Student: A tyrosine sits on a strand at this site on uracil-DNA glycosylase from Helcococcus. How does the 66-residue minibinder meet it?

Target sequence: MIGNEWDIVLKDIFDSEEFNIFMNNIYMDYENFDVYPKREDIFKAFELTDYSDVKIVILGQDPYHQRGQANGLAFSVNKGVKMPPSLRNIFKEIKEDLGIVNTNTDLTNWANQGILLLNTVLTVKDSKPKSYANTYWNKFTDKVISRVSKKGNIIFLLWGNDAINKSRLICENNYILTSTHPSPLSAYRGFLGCRHFSKANNILVDLNKDIIDWSTNENNN

Starting binder: MIVIVDILHSKLHDVLTRLPDGFVVELPPTGKPGIVRLIFYVPGDNRREIERSLRDLERVLRDVYR

The two are predicted to dock like this:
Amino acid sequence: MIGNEWDIVLKDIFDSEEFNIFMNNIYMDYENFDVYPKREDIFKAFELTDYSDVKIVILGQDPYHQRGQANGLAFSVNKGVKMPPSLRNIFKEIKEDLGIVNTNTDLTNWANQGILLLNTVLTVKDSKPKSYANTYWNKFTDKVISRVSKKGNIIFLLWGNDAINKSRLICENNYILTSTHPSPLSAYRGFLGCRHFSKANNILVDLNKDIIDWSTNENNN
Amino acid sequence: MIVIVDILHSKLHDVLTRLPDGFVVELPPTGKPGIVRLIFYVPGDNRREIERSLRDLERVLRDVYR
Repeated sequence: MIGNEWDIVLKDIFDSEEFNIFMNNIYMDYENFDVYPKREDIFKAFELTDYSDVKIVILGQDPYHQRGQANGLAFSVNKGVKMPPSLRNIFKEIKEDLGIVNTNTDLTNWANQGILLLNTVLTVKDSKPKSYANTYWNKFTDKVISRVSKKGNIIFLLWGNDAINKSRLICENNYILTSTHPSPLSAYRGFLGCRHFSKANNILVDLNKDIIDWSTNENNN
Repeated sequence: MIVIVDILHSKLHDVLTRLPDGFVVELPPTGKPGIVRLIFYVPGDNRREIERSLRDLERVLRDVYR
């Protein structure tokens, strides 16, 4: 299904009748509607961040719903796409927290370092935000969150009420950092000033793990 | 200002979802089964605002454990 350790960890889900019926309906919708991200990018977060490599989980809601935006990673858009407002506030906080200036909106470099950029809903119909909310996607991603938390010593960044509600799925031997959502409507009420990026790296040091380079600049190798 | 409280893991979701905006929370593991540690970063730019935020936090904790 994914082509990595997720195929083992999620085997019972990928082999289940419920998942396969749901995915068949999703694939039919790709034929009948404009659905985002591109079909090949639905599971991009899992392709880039293997199960054993997960250090940090950042939860998003559903994909960007305008053509050309969504690329399969929460908050991310491909380089050259107009920076979404929430990502602008994320980069603002990184600059204030760590002094790093980010201009590349593609968050692939974060995913390659063990950050699972997980939307809780993995598809969206063109111009119809939340069009797949409260579907099997939520059951699927709830199971992913729960199983990742069973590894222990995972850092969950939960921004905003929808993400914070997922705390019910997280086992006690993990780290949870909460704030308001980075949306311009809420960021000034907690997200700006939260310092989650330096705090996550301090936790990784305490765990004897490599820290995150929060720069989005592309590095060879 | 920080506040540190140990709570039952079973109460965690109720506490986190009742907090007003502005709180930043960290939950390091405790190593004690069923117990989580909450580290609250209390919002406020002056004494009055901080005291209001602390009363809000106290109310949330009291309501969850009533």

Tutor: That tyrosine is Y175; all three-digit positions belong to the target. The binder's second strand runs alongside it, pairing backbones with I176 and T178, while its first helix lies against N165 and R168. All structures and binding effects here are computed and await experimental confirmation.

Student: Binder H9 touches E172 and hydrogen-bonds to the I170 backbone; H13 touches R168 and hydrogen-bonds to N165. With H9F and H13F, is binding stronger or weaker?

Tutor: Stronger, by prediction, so this variant becomes the parent. F9 rests against C171 and E172, and F13 against N165 and R168. Nonpolar packing may outweigh the lost hydrogen bonds, though neither change can be credited alone.

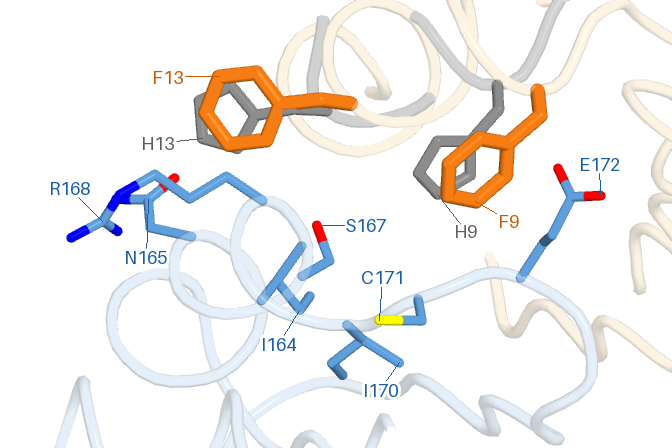
H9F and H13F near target N165, R168, C171 and E172, with old side chains gray, new ones orange and target residues blue. Each close-up shows one of several predicted models, with close polar atoms joined by dashes; the discussion ignores those that don't recur across predictions.

Student: L16, on the binder's helix, only grazes I164, S167 and T178. Would I regret ordering L16Y?

Tutor: Probably; predicted binding gets far worse. No reliable pose emerges, but perhaps the ring is too bulky for this space.

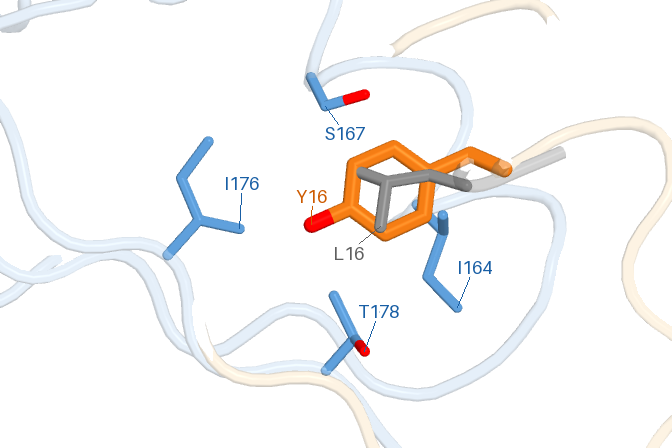
L16Y beside target I164, S167, I176 and T178.

Student: E26, on the pairing strand, contacts L177 and forms a salt bridge with K199. E26K would impair recognition: true?

Tutor: True, and severely in the prediction, which finds no convincing bound arrangement. Facing K199 with another positive charge likely turns attraction into repulsion.

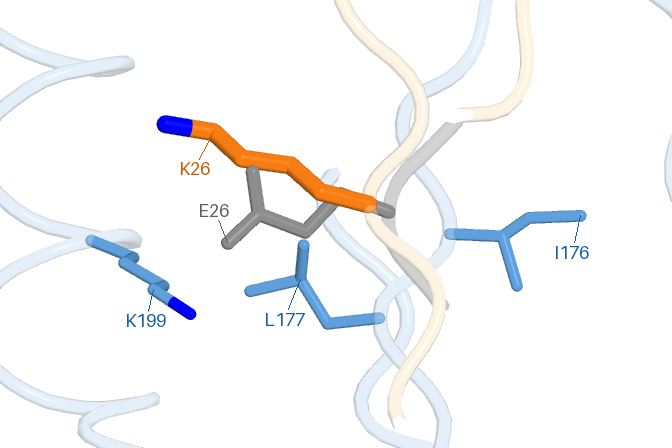
E26K laid onto the parent's pose, near target I176, L177 and K199.

Student: Binder loop residue G22 shares a backbone hydrogen bond with R189. Should I prioritize G22D?

Tutor: No particular reason; expected binding is about unchanged, and the parent stays. D22 leans on R189 without that bond, while D21 gains contact with N161 and a backbone bond to T180. These effects may cancel.

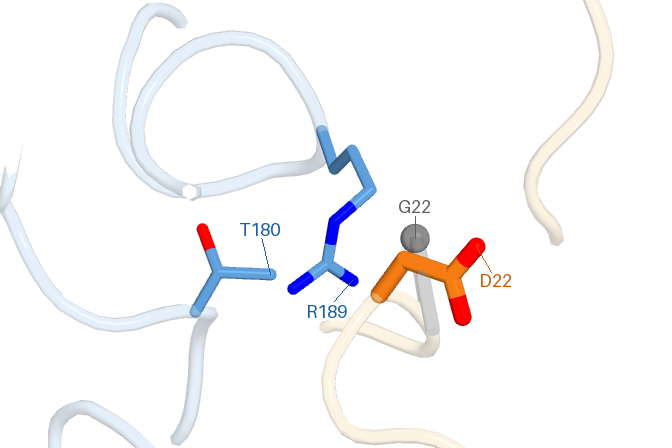
G22D with target T180 and R189.

Student: The binder's V25 hydrogen-bonds to T178 through its backbone. What is the binding consequence of V25F?

Tutor: Decline, and a large predicted one, with no dependable pose. Valine suits strands, and a bulky ring might disrupt the pairing.

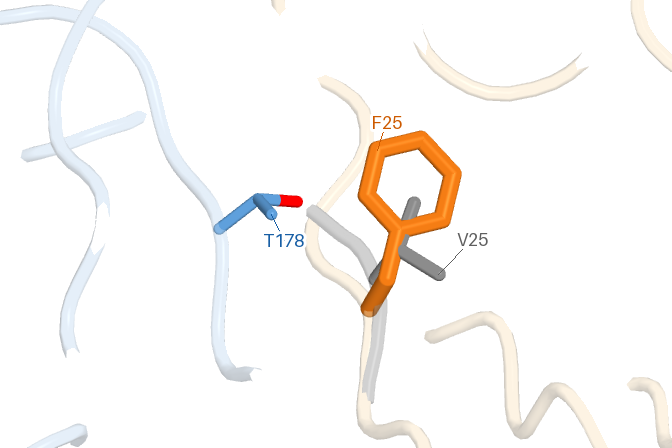
V25F next to target T178.

Student: Its neighbor V24 nestles against S179, G190 and C194. Is V24I stronger or weaker?

Tutor: Neither; modelled binding is about equal, so valine stays. Isoleucine keeps G190 and C194 but loses S179, suggesting that an extra carbon fits without adding anything useful.

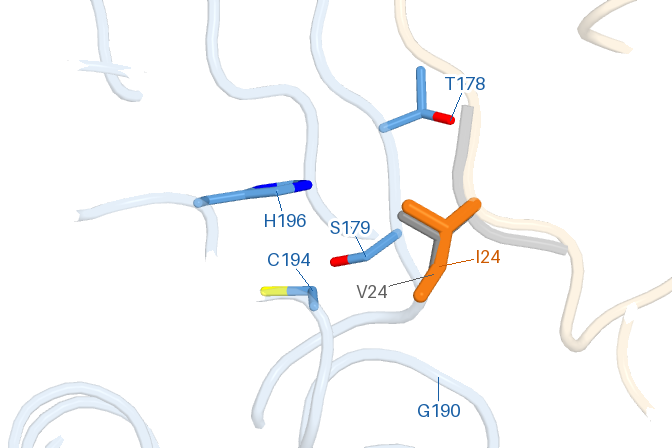
V24I among target S179, G190 and C194.

Student: Back on the helix, F13 covers N165 and R168. Is F13V an order I'd regret?

Tutor: Not really; predicted binding is similar, and the parent stands. V13 touches both residues, but the binder shifts. F9 moves from C171 and E172 to R168, L16 reaches I176, T17 reaches I164, and D21 loses its salt bridge with R189. The rearrangement may compensate for the smaller side chain.

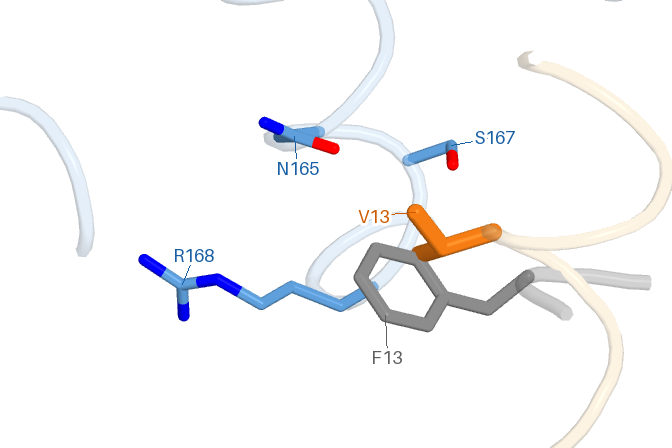
F13V facing target N165, S167 and R168.

Student: Binder loop residue G34 hydrogen-bonds to E172 through its backbone. Is it true that G34N would impair recognition?

Tutor: True, recognition is predicted to suffer. That bond survives, but P29 loses touch with N173 and N174. Glycine may permit a loop shape that asparagine disturbs.

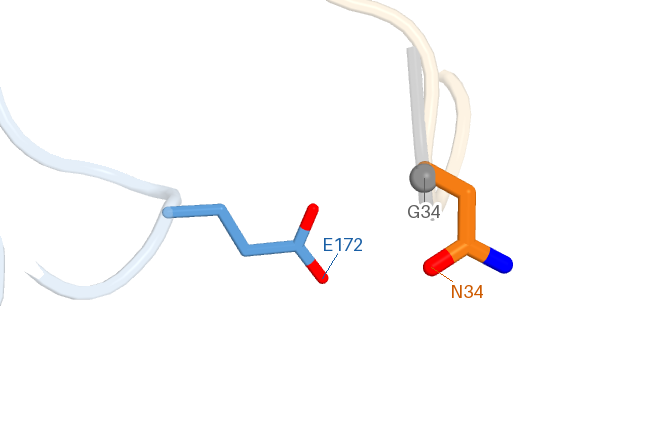
G34N near target E172.

Student: P28, on the pairing strand, lies against Y175. Does P28T deserve priority?

Tutor: Yes; computed binding rises greatly, making this the parent. T28 also lies against Y175, so the contacts don't explain the gain. Threonine favors strands and has the backbone NH that proline lacks, which may steady this segment.

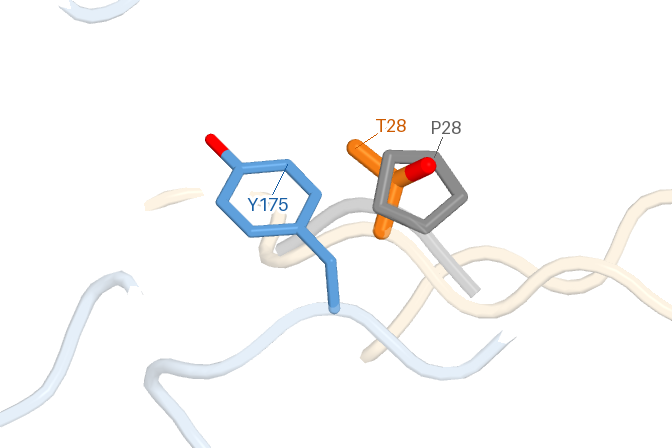
P28T beside target Y175.

Student: Binder L27 touches I176 and pairs with its backbone. A verdict on L27K?

Tutor: Improvement, as modelled, and it carries forward into the parent. K27 preserves both interactions and adds hydrogen bonds to the E172 and N174 backbones. Its carbon chain probably stands in for leucine while its amine reaches the carbonyl oxygens. Elsewhere, T17 regains contact with N165, and G22 its backbone bond to R189.

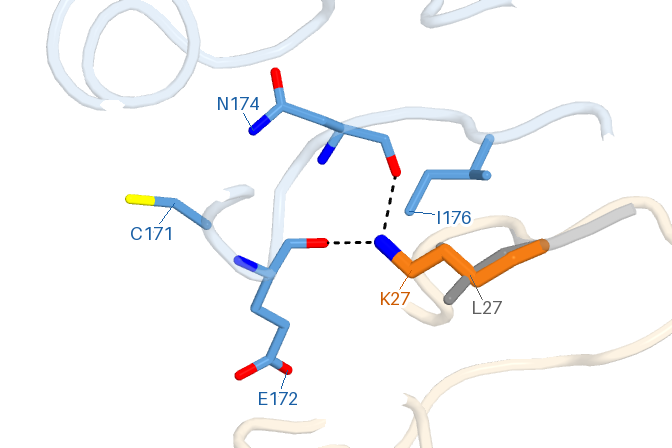
L27K with target E172, N174 and I176.

Student: F13 sits against N165 and R168, while binder loop residue K32 just brushes E172. Is F13H with K32I stronger or weaker?

Tutor: Neither; the prediction is about level, and the parent is kept. H13 retains both contacts and hydrogen-bonds to S167 and the R168 backbone, while I32 remains marginal. The new bonds may only repay the cost of shedding water.

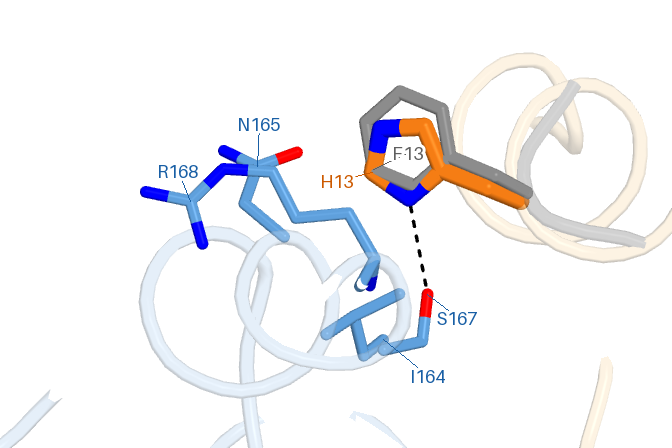
F13H near target N165, S167 and R168.

Student: Would I regret F13D, at that same spot against N165 and R168?

Tutor: Probably; expected binding worsens. D13 hydrogen-bonds to S167 and touches R168, but the N165 contact and G22's bond to R189 disappear. With no salt bridge to R168, a partly buried charge may be costly.

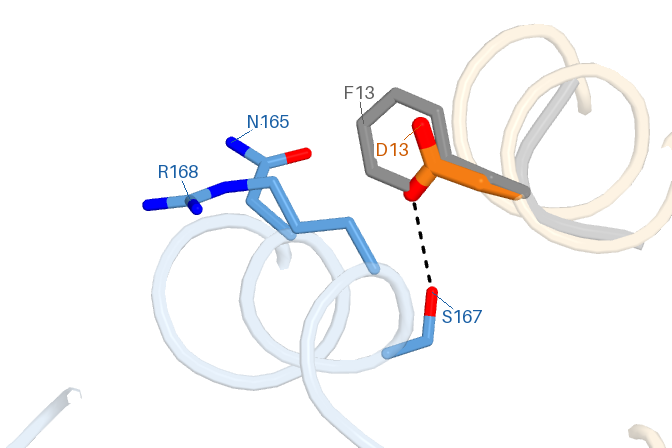
F13D beside target N165, S167 and R168.

Student: Binder V25 pairs with T178, and E26 meets L177 and K199. True or false: V25L with E26W impairs recognition?

Tutor: True, with a large predicted loss. L25 stays paired but drops the additional hydrogen bond to T178. W26 touches L177 and K199 without a salt bridge, and T17 leaves N165. Losing the charge pair is a plausible cause, consistent with E26K, but either change could contribute.

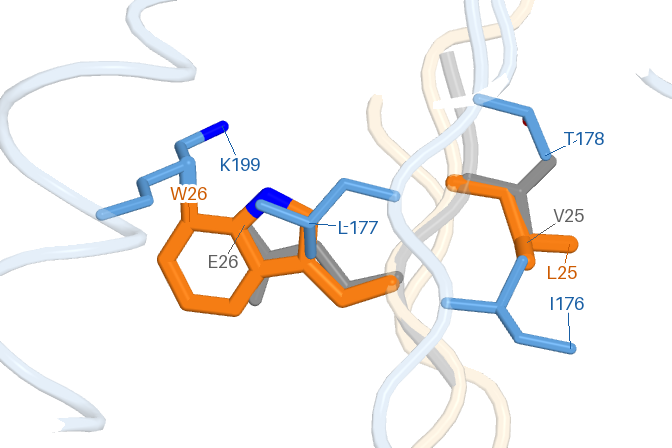
V25L and E26W opposite target L177, T178 and K199.

Student: V24 contacts S179, G190 and C194; K27 bonds to the E172, N174 and I176 backbones. Should I prioritize V24Y with K27Y?

Tutor: No; predicted binding falls sharply. Y24 loses S179 but touches G193 and hydrogen-bonds to the G190 and L192 backbones. Y27 spreads over E172, N174, Y175 and I176, losing the bond to N174. The contacts don't readily explain so large a fall; perhaps one or both rings strain the fit.

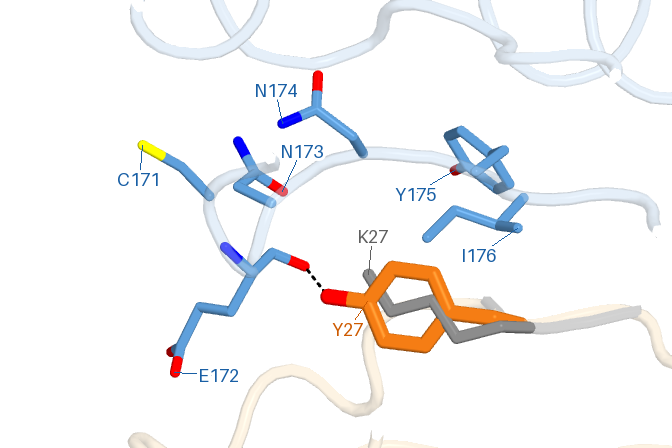
K27Y among target E172, N174, Y175 and I176.

Student: I35, on the binder's third strand, hardly reaches E172. What is the effect of I35Q?

Tutor: None, or nearly so in the prediction, and isoleucine stays. Glutamine is just as peripheral, which probably explains it.

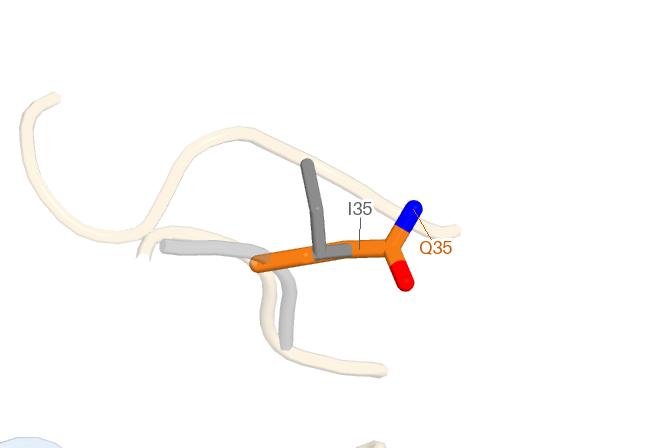
I35Q on the binder, with no target residue close enough to show.

Student: Binder F9 rests on C171 and E172. Stronger or weaker with F9Y?

Tutor: Neither; computed binding is about equal, so phenylalanine remains. Tyrosine keeps those contacts and adds a hydrogen bond to the I170 backbone, which may merely replace one with water.

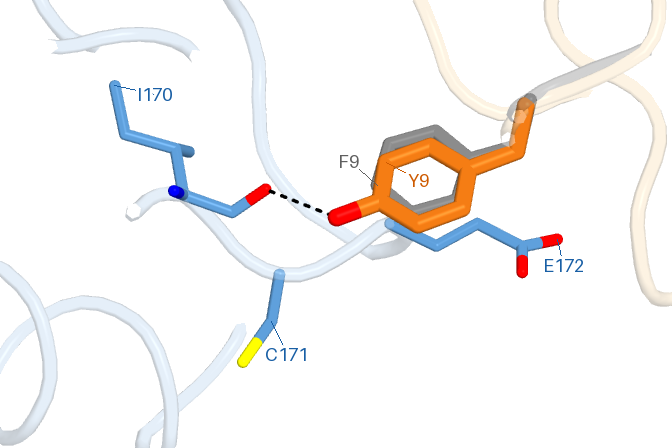
F9Y near target I170, C171 and E172.

Student: F13 meets N165 and R168, and L16 skims I164, S167 and T178. Would I regret ordering F13I with L16E?

Tutor: Probably; modelled binding gets much worse. I13 adds contact with S167, and E16 presses on I164 and hydrogen-bonds to S167. However, T17 leaves N165, and E26 loses K199, salt bridge included. Since valine is tolerated at 13, I suspect a buried charge at 16, but this variant doesn't isolate it.

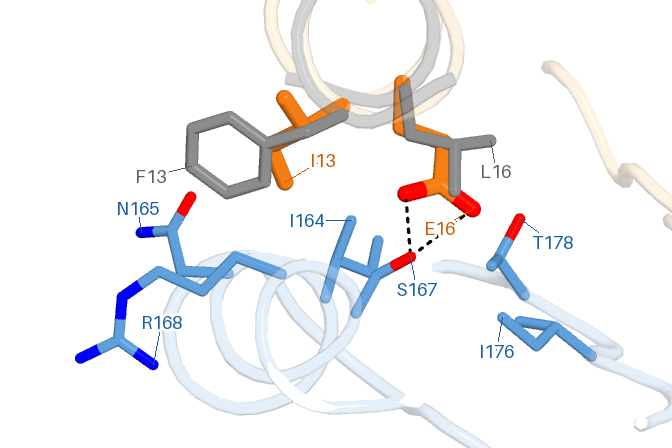
F13I and L16E with target I164, N165, S167 and R168.

Student: Which design comes out best?

Tutor: The parent carrying H9F, H13F, L27K and P28T, which is predicted to bind far better than the start, with a confidently modelled interface.

Final binder: MIVIVDILFSKLFDVLTRLPDGFVVEKTPTGKPGIVRLIFYVPGDNRREIERSLRDLERVLRDVYR

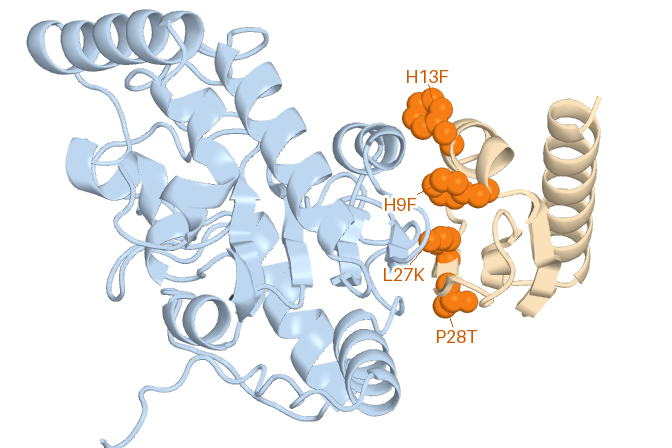
The final complex, with the target pale blue, the binder pale orange and side chains that differ from the start as orange spheres.

Student: So what does this target want from a binder?

Tutor: The predictions favor a strand paired with target I176 and T178. Along it, they favor valine or isoleucine at binder position 24, valine at 25, glutamate at 26 facing K199, lysine at 27 reaching the E172 and N174 backbones, and threonine rather than proline at 28, against Y175.

On the helix, they favor phenylalanine or tyrosine at 9 and leucine at 16. Position 13 accepts phenylalanine, valine and apparently histidine, but fares worse with aspartate. In the loop, glycine is preferred to asparagine at 34.

They disfavor reversing the charge at 26 and putting aromatic rings at 16 or 25. Tyrosines at 24 and 27, leucine at 25, tryptophan at 26 and glutamate at 16 are also suspect, though each appears only alongside another change. Extra hydrogen bonds alone don't reliably improve predicted binding, so preserve the strand's fit and its salt bridge first.